Interviewer: The target is a histidine phosphatase family protein from Flavobacteriales.

Target sequence: MKEITFLRHSKSSWDFDVSDINRPLNEFGIEKIKKIADSSFDILVSSQIIFTSPAIRAHQTSRILCNTLSINFDRIKVCKDLYTFSKDDVFNFIKAIDNDYSKVVLVGHNPAYTEISNYFSENKILNLPTARWFSLRFDTNHWSNIFDLKPLSYINNLKSGT

Starting minibinder sequence: MITFDELVEDLKEYKVELQSVKRNNSEKKFKKVKKKLLYKYSKGMDELLAEGLSDEQIEVLNDLFDEVFIEI

In silico complex, binder last:
Amino acid sequence: MKEITFLRHSKSSWDFDVSDINRPLNEFGIEKIKKIADSSFDILVSSQIIFTSPAIRAHQTSRILCNTLSINFDRIKVCKDLYTFSKDDVFNFIKAIDNDYSKVVLVGHNPAYTEISNYFSENKILNLPTARWFSLRFDTNHWSNIFDLKPLSYINNLKSGT
Amino acid sequence: MITFDELVEDLKEYKVELQSVKRNNSEKKFKKVKKKLLYKYSKGMDELLAEGLSDEQIEVLNDLFDEVFIEI
Repeated sequence: MKEITFLRHSKSSWDFDVSDINRPLNEFGIEKIKKIADSSFDILVSSQIIFTSPAIRAHQTSRILCNTLSINFDRIKVCKDLYTFSKDDVFNFIKAIDNDYSKVVLVGHNPAYTEISNYFSENKILNLPTARWFSLRFDTNHWSNIFDLKPLSYINNLKSGT
Repeated sequence: MITFDELVEDLKEYKVELQSVKRNNSEKKFKKVKKKLLYKYSKGMDELLAEGLSDEQIEVLNDLFDEVFIEI
């Protein structure tokens, strides 16, 4: 059994003269993560590891959620390969996840995560909103097998009509 | 060219500077200094990223970033 959650980072700032990877969350993005943290409790508590993009906005999202939910930061691991906007790059990352992990969270970016949702679900979405997630469960022991499988479940914390 | 250890030291110095500015100045001044220091940090970080940082080194820098620029 493999469970994987795709969490898009929260709303970021455009107020600073910094490169994209160094753009931090804005104040609204920080408050948004705190307000919706309860809907993420079960997914984060049950996860064995939280892989995050090195982008500051993704790392901050991970830390704020863990802090708000009293989850130890040791569960967060930075992975350079998650700084990508490409679905195929994320799929290559997933293929390389250690099979001893059965429940993982990936914190990262659109359009990759919106495209991944639409790859696995008949119910297409236009956009995975910031700070929102979807989670898939697969009947397999190998991460490399999920791409040919229909997930056993698709759950999310999207609002109705998003 | 900045090294990983030098950028870590810079972040520690930025924390001290931001704490002093926050104690002794208006919110407007604090935000202005914060913008300046974020710009300097971003330039150093971009150089190191282009040279190659390990995932562990990025994690250390991002943790310090939060401590210096967010939690202060």

Designer: Every structure and outcome here comes from computation, not from a laboratory measurement.

Interviewer: What is the predicted effect of the binder mutation F65D on binding?

Designer: Negative. In the starting design, F65 on the binder's helix 3 rests against the target's P24 and I56. With aspartate there, the complex has no reliable predicted arrangement. A small, charged side chain is probably a poor partner for those two nonpolar residues. The starting design remains the current lead.

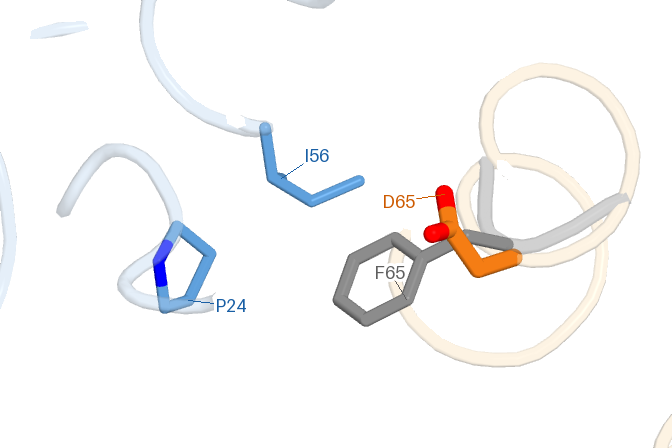
F65D, laid onto the earlier design's pose near target P24 and I56, with the old side chain gray, the new one orange and target residues blue. Each close-up shows one of several predicted models, with close polar atoms joined by dashes; the description keeps to bonds found in a majority of the models.

Interviewer: What happens to binding when the binder carries L53Q?

Designer: It probably deteriorates. L53 lies in a binder loop and hydrogen bonds to target K80 through its backbone. Glutamine has the same backbone, yet the variant cannot be placed with confidence, so that contact doesn't explain the loss. The leucine may help hold the loop in shape.

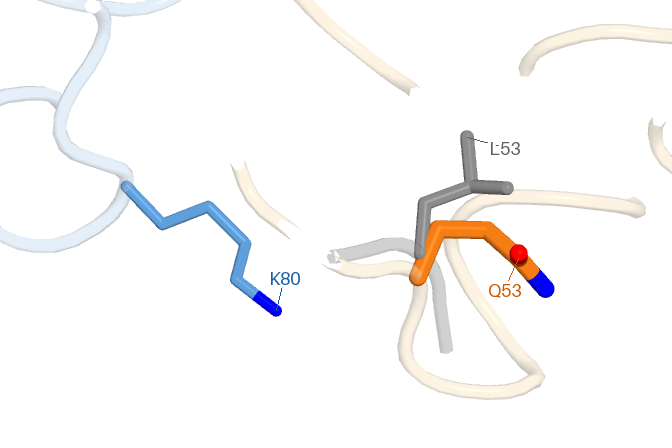
L53Q in the binder, beside target K80.

Interviewer: Is predicted binding diminished in the S42A variant?

Designer: No, it is about the same. S42, on binder helix 2, touches target V18 and N22 and hydrogen bonds to N22 and the backbone of S19. Alanine loses the S19 bond but still touches both neighbours and bonds to N22 through its backbone. Elsewhere, binder D66 gains a hydrogen bond to target H59, while binder E67 replaces it in a salt bridge with target R63. These shifts may cancel out, and the current lead keeps serine.

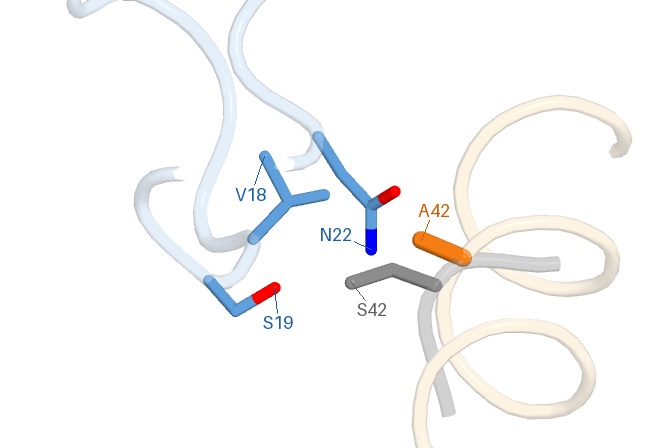
S42A in the binder, with target V18, S19 and N22.

Interviewer: What happens to affinity when N62Y is introduced?

Designer: Predicted affinity falls. N62, on binder helix 3, lies against target I56 and H59 and hydrogen bonds to H59 and the backbone of P54. The tyrosine variant yields no trustworthy model of the complex. I infer that the ring is too large to reproduce asparagine's close polar contacts.

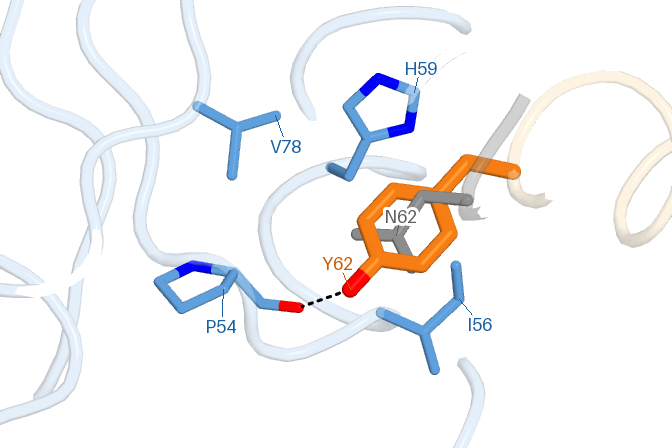
N62Y in the binder, among target P54, I56, H59 and V78.

Interviewer: Would you classify L38M as affinity-enhancing, affinity-reducing or neutral?

Designer: Affinity-enhancing, by prediction. Leucine at this helix 2 position contacts only target F16, whereas methionine reaches P24 as well. Its longer, more flexible side chain seems to cover more of this nonpolar patch. L38M is carried forward in the current lead.

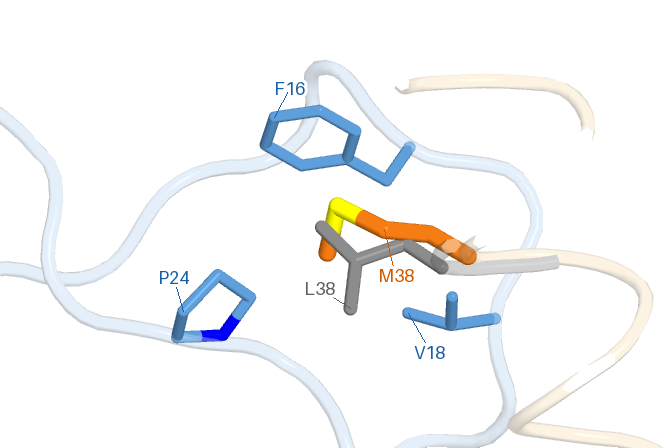
L38M in the binder, with target F16, V18 and P24.

Interviewer: In brief, what is the effect of N62W on binding?

Designer: Strongly negative in the prediction. In the current lead, binder N62 still hydrogen bonds to target H59 and the backbone of P54. With tryptophan, no dependable binding position emerges. As with tyrosine, the likely trouble is a bulky ring in a space suited to a small amide.

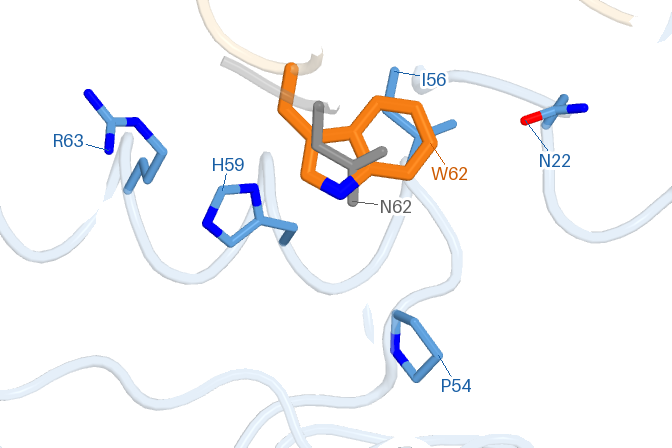
N62W in the binder, with target N22, P54, I56, H59 and R63.

Interviewer: How does binding respond when the binder carries M45S?

Designer: It is predicted to improve greatly. M45, on helix 2, presses against target N22, while serine only grazes it. A fainter contact doesn't by itself explain so large a gain. One possibility is that methionine crowds a polar target residue that binder S42 and D46 also engage, and a small polar side chain gives it room. The current lead now carries L38M and M45S.

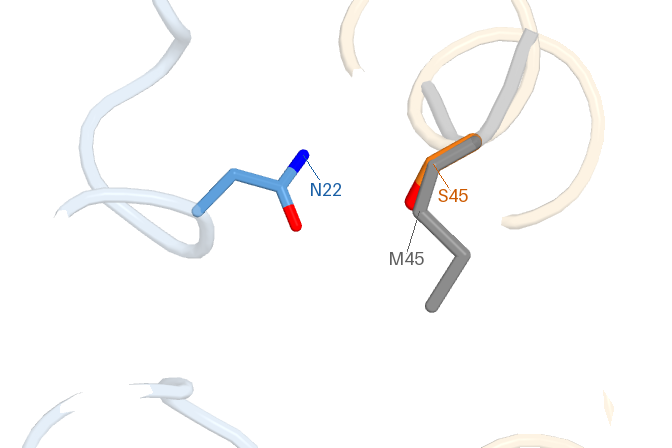
M45S in the binder, next to target N22.

Interviewer: Is binding diminished in the Y39K variant?

Designer: Yes, the prediction has it diminished. Y39, on binder helix 2, lies against target D17. Lysine keeps that contact and adds a salt bridge, so the contacts alone would suggest the opposite result. An ion pair may gain little when it competes with water, and the broad tyrosine ring may be worth more here.

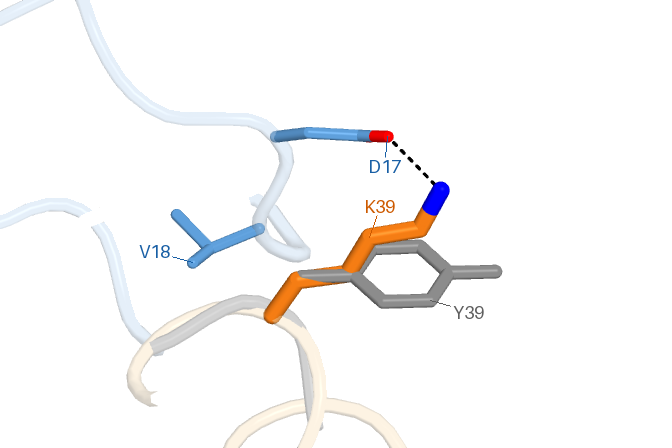
Y39K in the binder, with target D17 and V18.

Interviewer: Where does affinity go when F65M is introduced?

Designer: Modelled affinity falls. Binder F65 spans target P24 and I56, but methionine touches only I56. Elsewhere, binder S45 gains a hydrogen bond to target N22 and binder N62 gains contact with I56, while binder D66 loses its salt bridge to target R63. Taken with F65D, this trial suggests that being nonpolar isn't enough and that the ring's shape matters too.

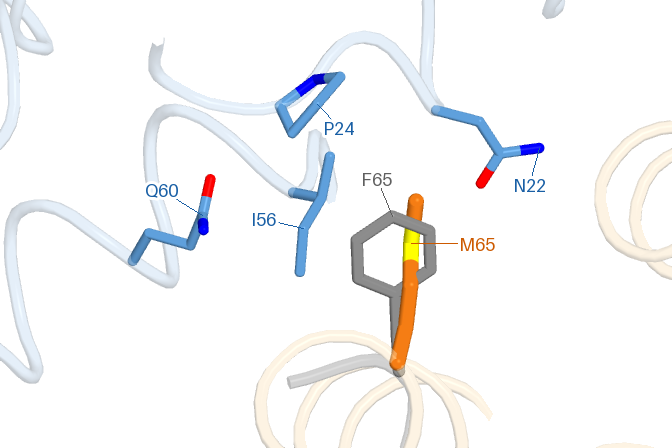
F65M in the binder, with target N22, P24, I56 and Q60.

Interviewer: How would you classify the N62H variant?

Designer: As affinity-reducing in the prediction. Histidine keeps the hydrogen bond to target H59, touches target I56 and bonds to target R63 through its backbone, but it loses asparagine's bond to the P54 backbone. Binder M38 also gains contact with target V18, and binder D55 loses its bond to the backbone of target K80. Even a smaller, polar ring apparently cannot link P54 and H59 as asparagine does.

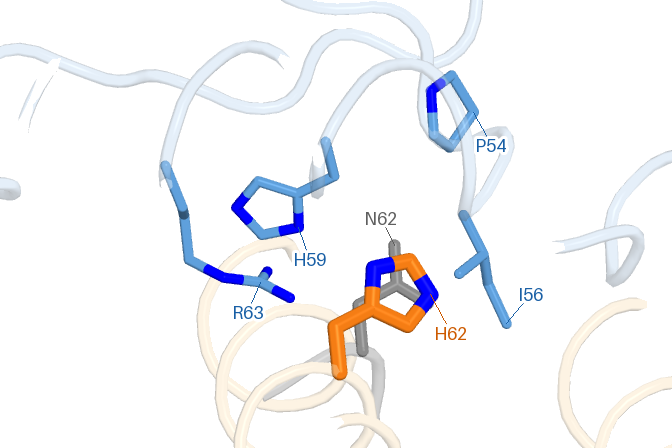
N62H in the binder, with target P54, I56, H59 and R63.

Interviewer: What is the expected effect of D63N on binding?

Designer: Neutral. The binder's D63, on helix 3, forms a salt bridge with the target's R63, and asparagine replaces it with a hydrogen bond. A polar partner of this size seems sufficient, with or without the charge. The current lead keeps aspartate.

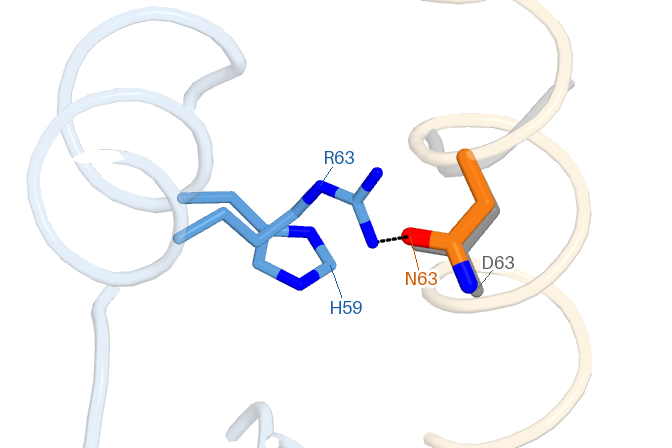
D63N in the binder, with target H59 and R63.

Interviewer: What happens to binding with K35T?

Designer: It is predicted to deteriorate sharply. Lysine and threonine at this helix 2 position both touch target F16, so the contacts don't account for the drop. Threonine branches close to the backbone and tends to be unfavorable in helices, which could play a part.

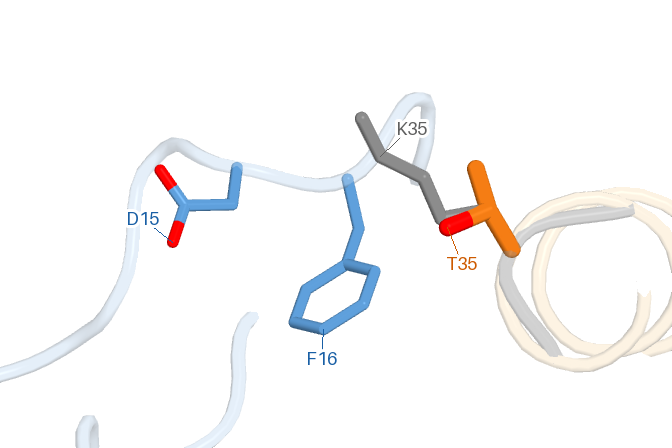
K35T in the binder, beside target D15 and F16.

Interviewer: Does Y39V diminish binding?

Designer: Yes, computed binding is weaker. Valine touches target D17, as the binder's tyrosine does, so no contact partner is lost. Since both lysine and valine fall short, I suspect that the large, flat surface of tyrosine is what suits this position.

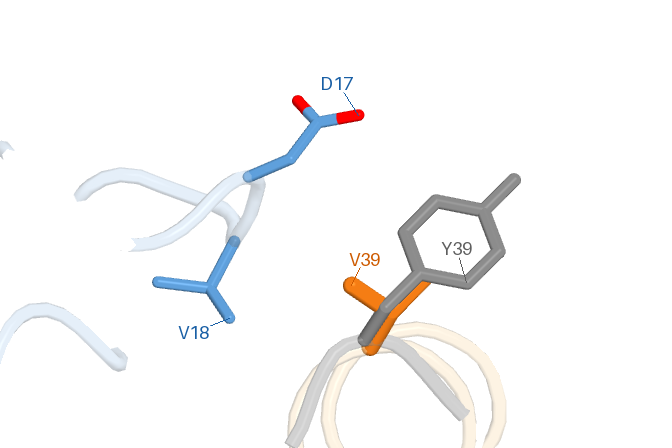
Y39V in the binder, with target D17 and V18.

Interviewer: What happens to affinity when N62Y goes into the current lead, with L38M and M45S present?

Designer: Predicted affinity falls steeply. The mutation removes the asparagine that bonds to target H59 and the P54 backbone, and again the binder cannot be positioned reliably. The two mutations on helix 2 do not appear to make a ring any more acceptable at this spot on helix 3.

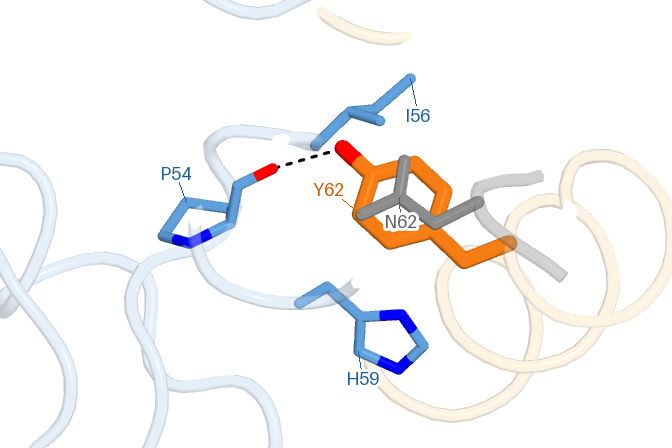
N62Y in the binder, with target P54, I56 and H59.

Interviewer: Is D66F affinity-enhancing, affinity-reducing or neutral?

Designer: It is predicted to be strongly affinity-enhancing. D66, on binder helix 3, touches and hydrogen bonds to target Q60 and forms a salt bridge with R63. Phenylalanine gives up those polar bonds and lies across target I56, H59, Q60 and R63. That face of the target helix probably offers enough nonpolar surface to reward a ring.

Meanwhile, binder E71 takes up a salt bridge with target R63, binder S45 bonds to target N22, and binder N62 meets target I56. The binder also loses three contacts: the bond from its D46 to target N22, and the packing of its D55 and E59 against target K80 and H59, respectively. D66F joins the current lead.

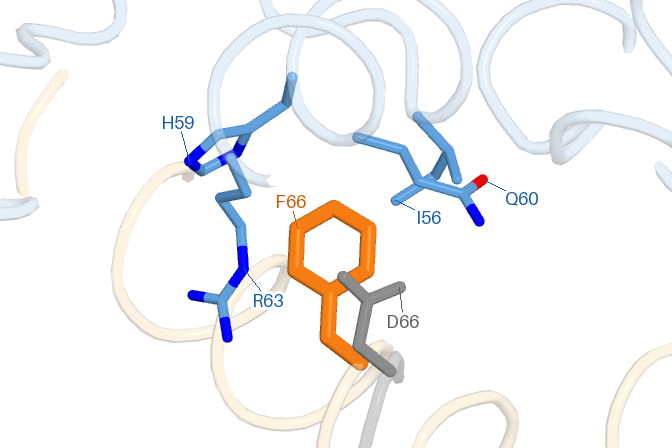
D66F in the binder, with target I56, H59, Q60 and R63.

Interviewer: Briefly, what is the effect of K35Y on binding?

Designer: Strongly negative, as modelled. In the current lead, binder K35 touches target F16 and hydrogen bonds to the backbone of target D15. Tyrosine keeps only the F16 contact. That doesn't establish the lost bond as the cause, since a bulky ring may simply fit poorly beside F16.

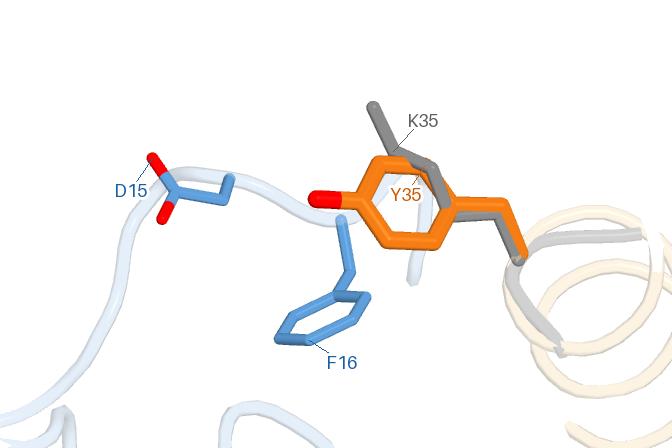
K35Y in the binder, near target D15 and F16.

Interviewer: What happens to binding when the binder carries K35A?

Designer: It is expected to stay level. Alanine also keeps the contact with target F16 and loses the bond to D15, so that bond appears dispensable. The losses with threonine and tyrosine therefore more likely reflect branching or bulk than the absence of lysine. The current lead retains K35.

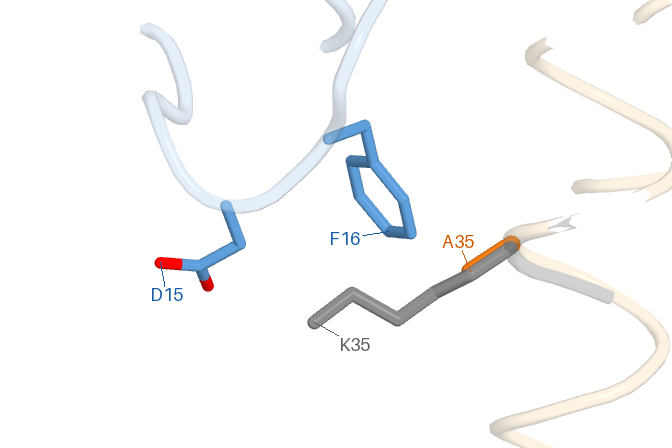
K35A in the binder, with target D15 and F16.

Interviewer: Which design ranks best overall?

Designer: The one carrying L38M, M45S and D66F. It is predicted to bind far better than the starting design, and its interface is modelled with confidence.

Final sequence: MITFDELVEDLKEYKVELQSVKRNNSEKKFKKVKKKLMYKYSKGSDELLAEGLSDEQIEVLNDLFFEVFIEI

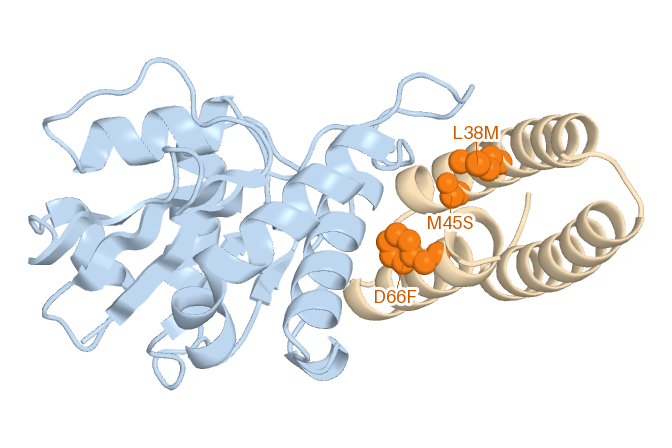
The whole final complex, with the target pale blue, the binder pale orange and the side chains from L38M, M45S and D66F as orange spheres.

Interviewer: What does this target want from a binder?

Designer: The predictions favor two binder helices with side chains closely matched in size to the target's surface. On helix 3, they favor asparagine at 62, linking the target's P54 backbone to H59, and phenylalanines at 65 and 66 around target I56. Position 63 can meet target R63 with either aspartate or asparagine. Leucine is preferred to glutamine at loop position 53, near target K80.

On helix 2, they favor methionine at 38 across target F16 and P24, tyrosine at 39 against target D17, and a small serine at 45 beside target N22. Position 42 accepts serine or alanine, and position 35 accepts lysine or alanine.

They weigh against rings at binder position 62, aspartate or methionine at 65, lysine or valine at 39, and threonine or tyrosine at 35. An added salt bridge is no guarantee of better predicted binding: at both 39 and 66, an aromatic side chain ranks above one that pairs with the target's charge.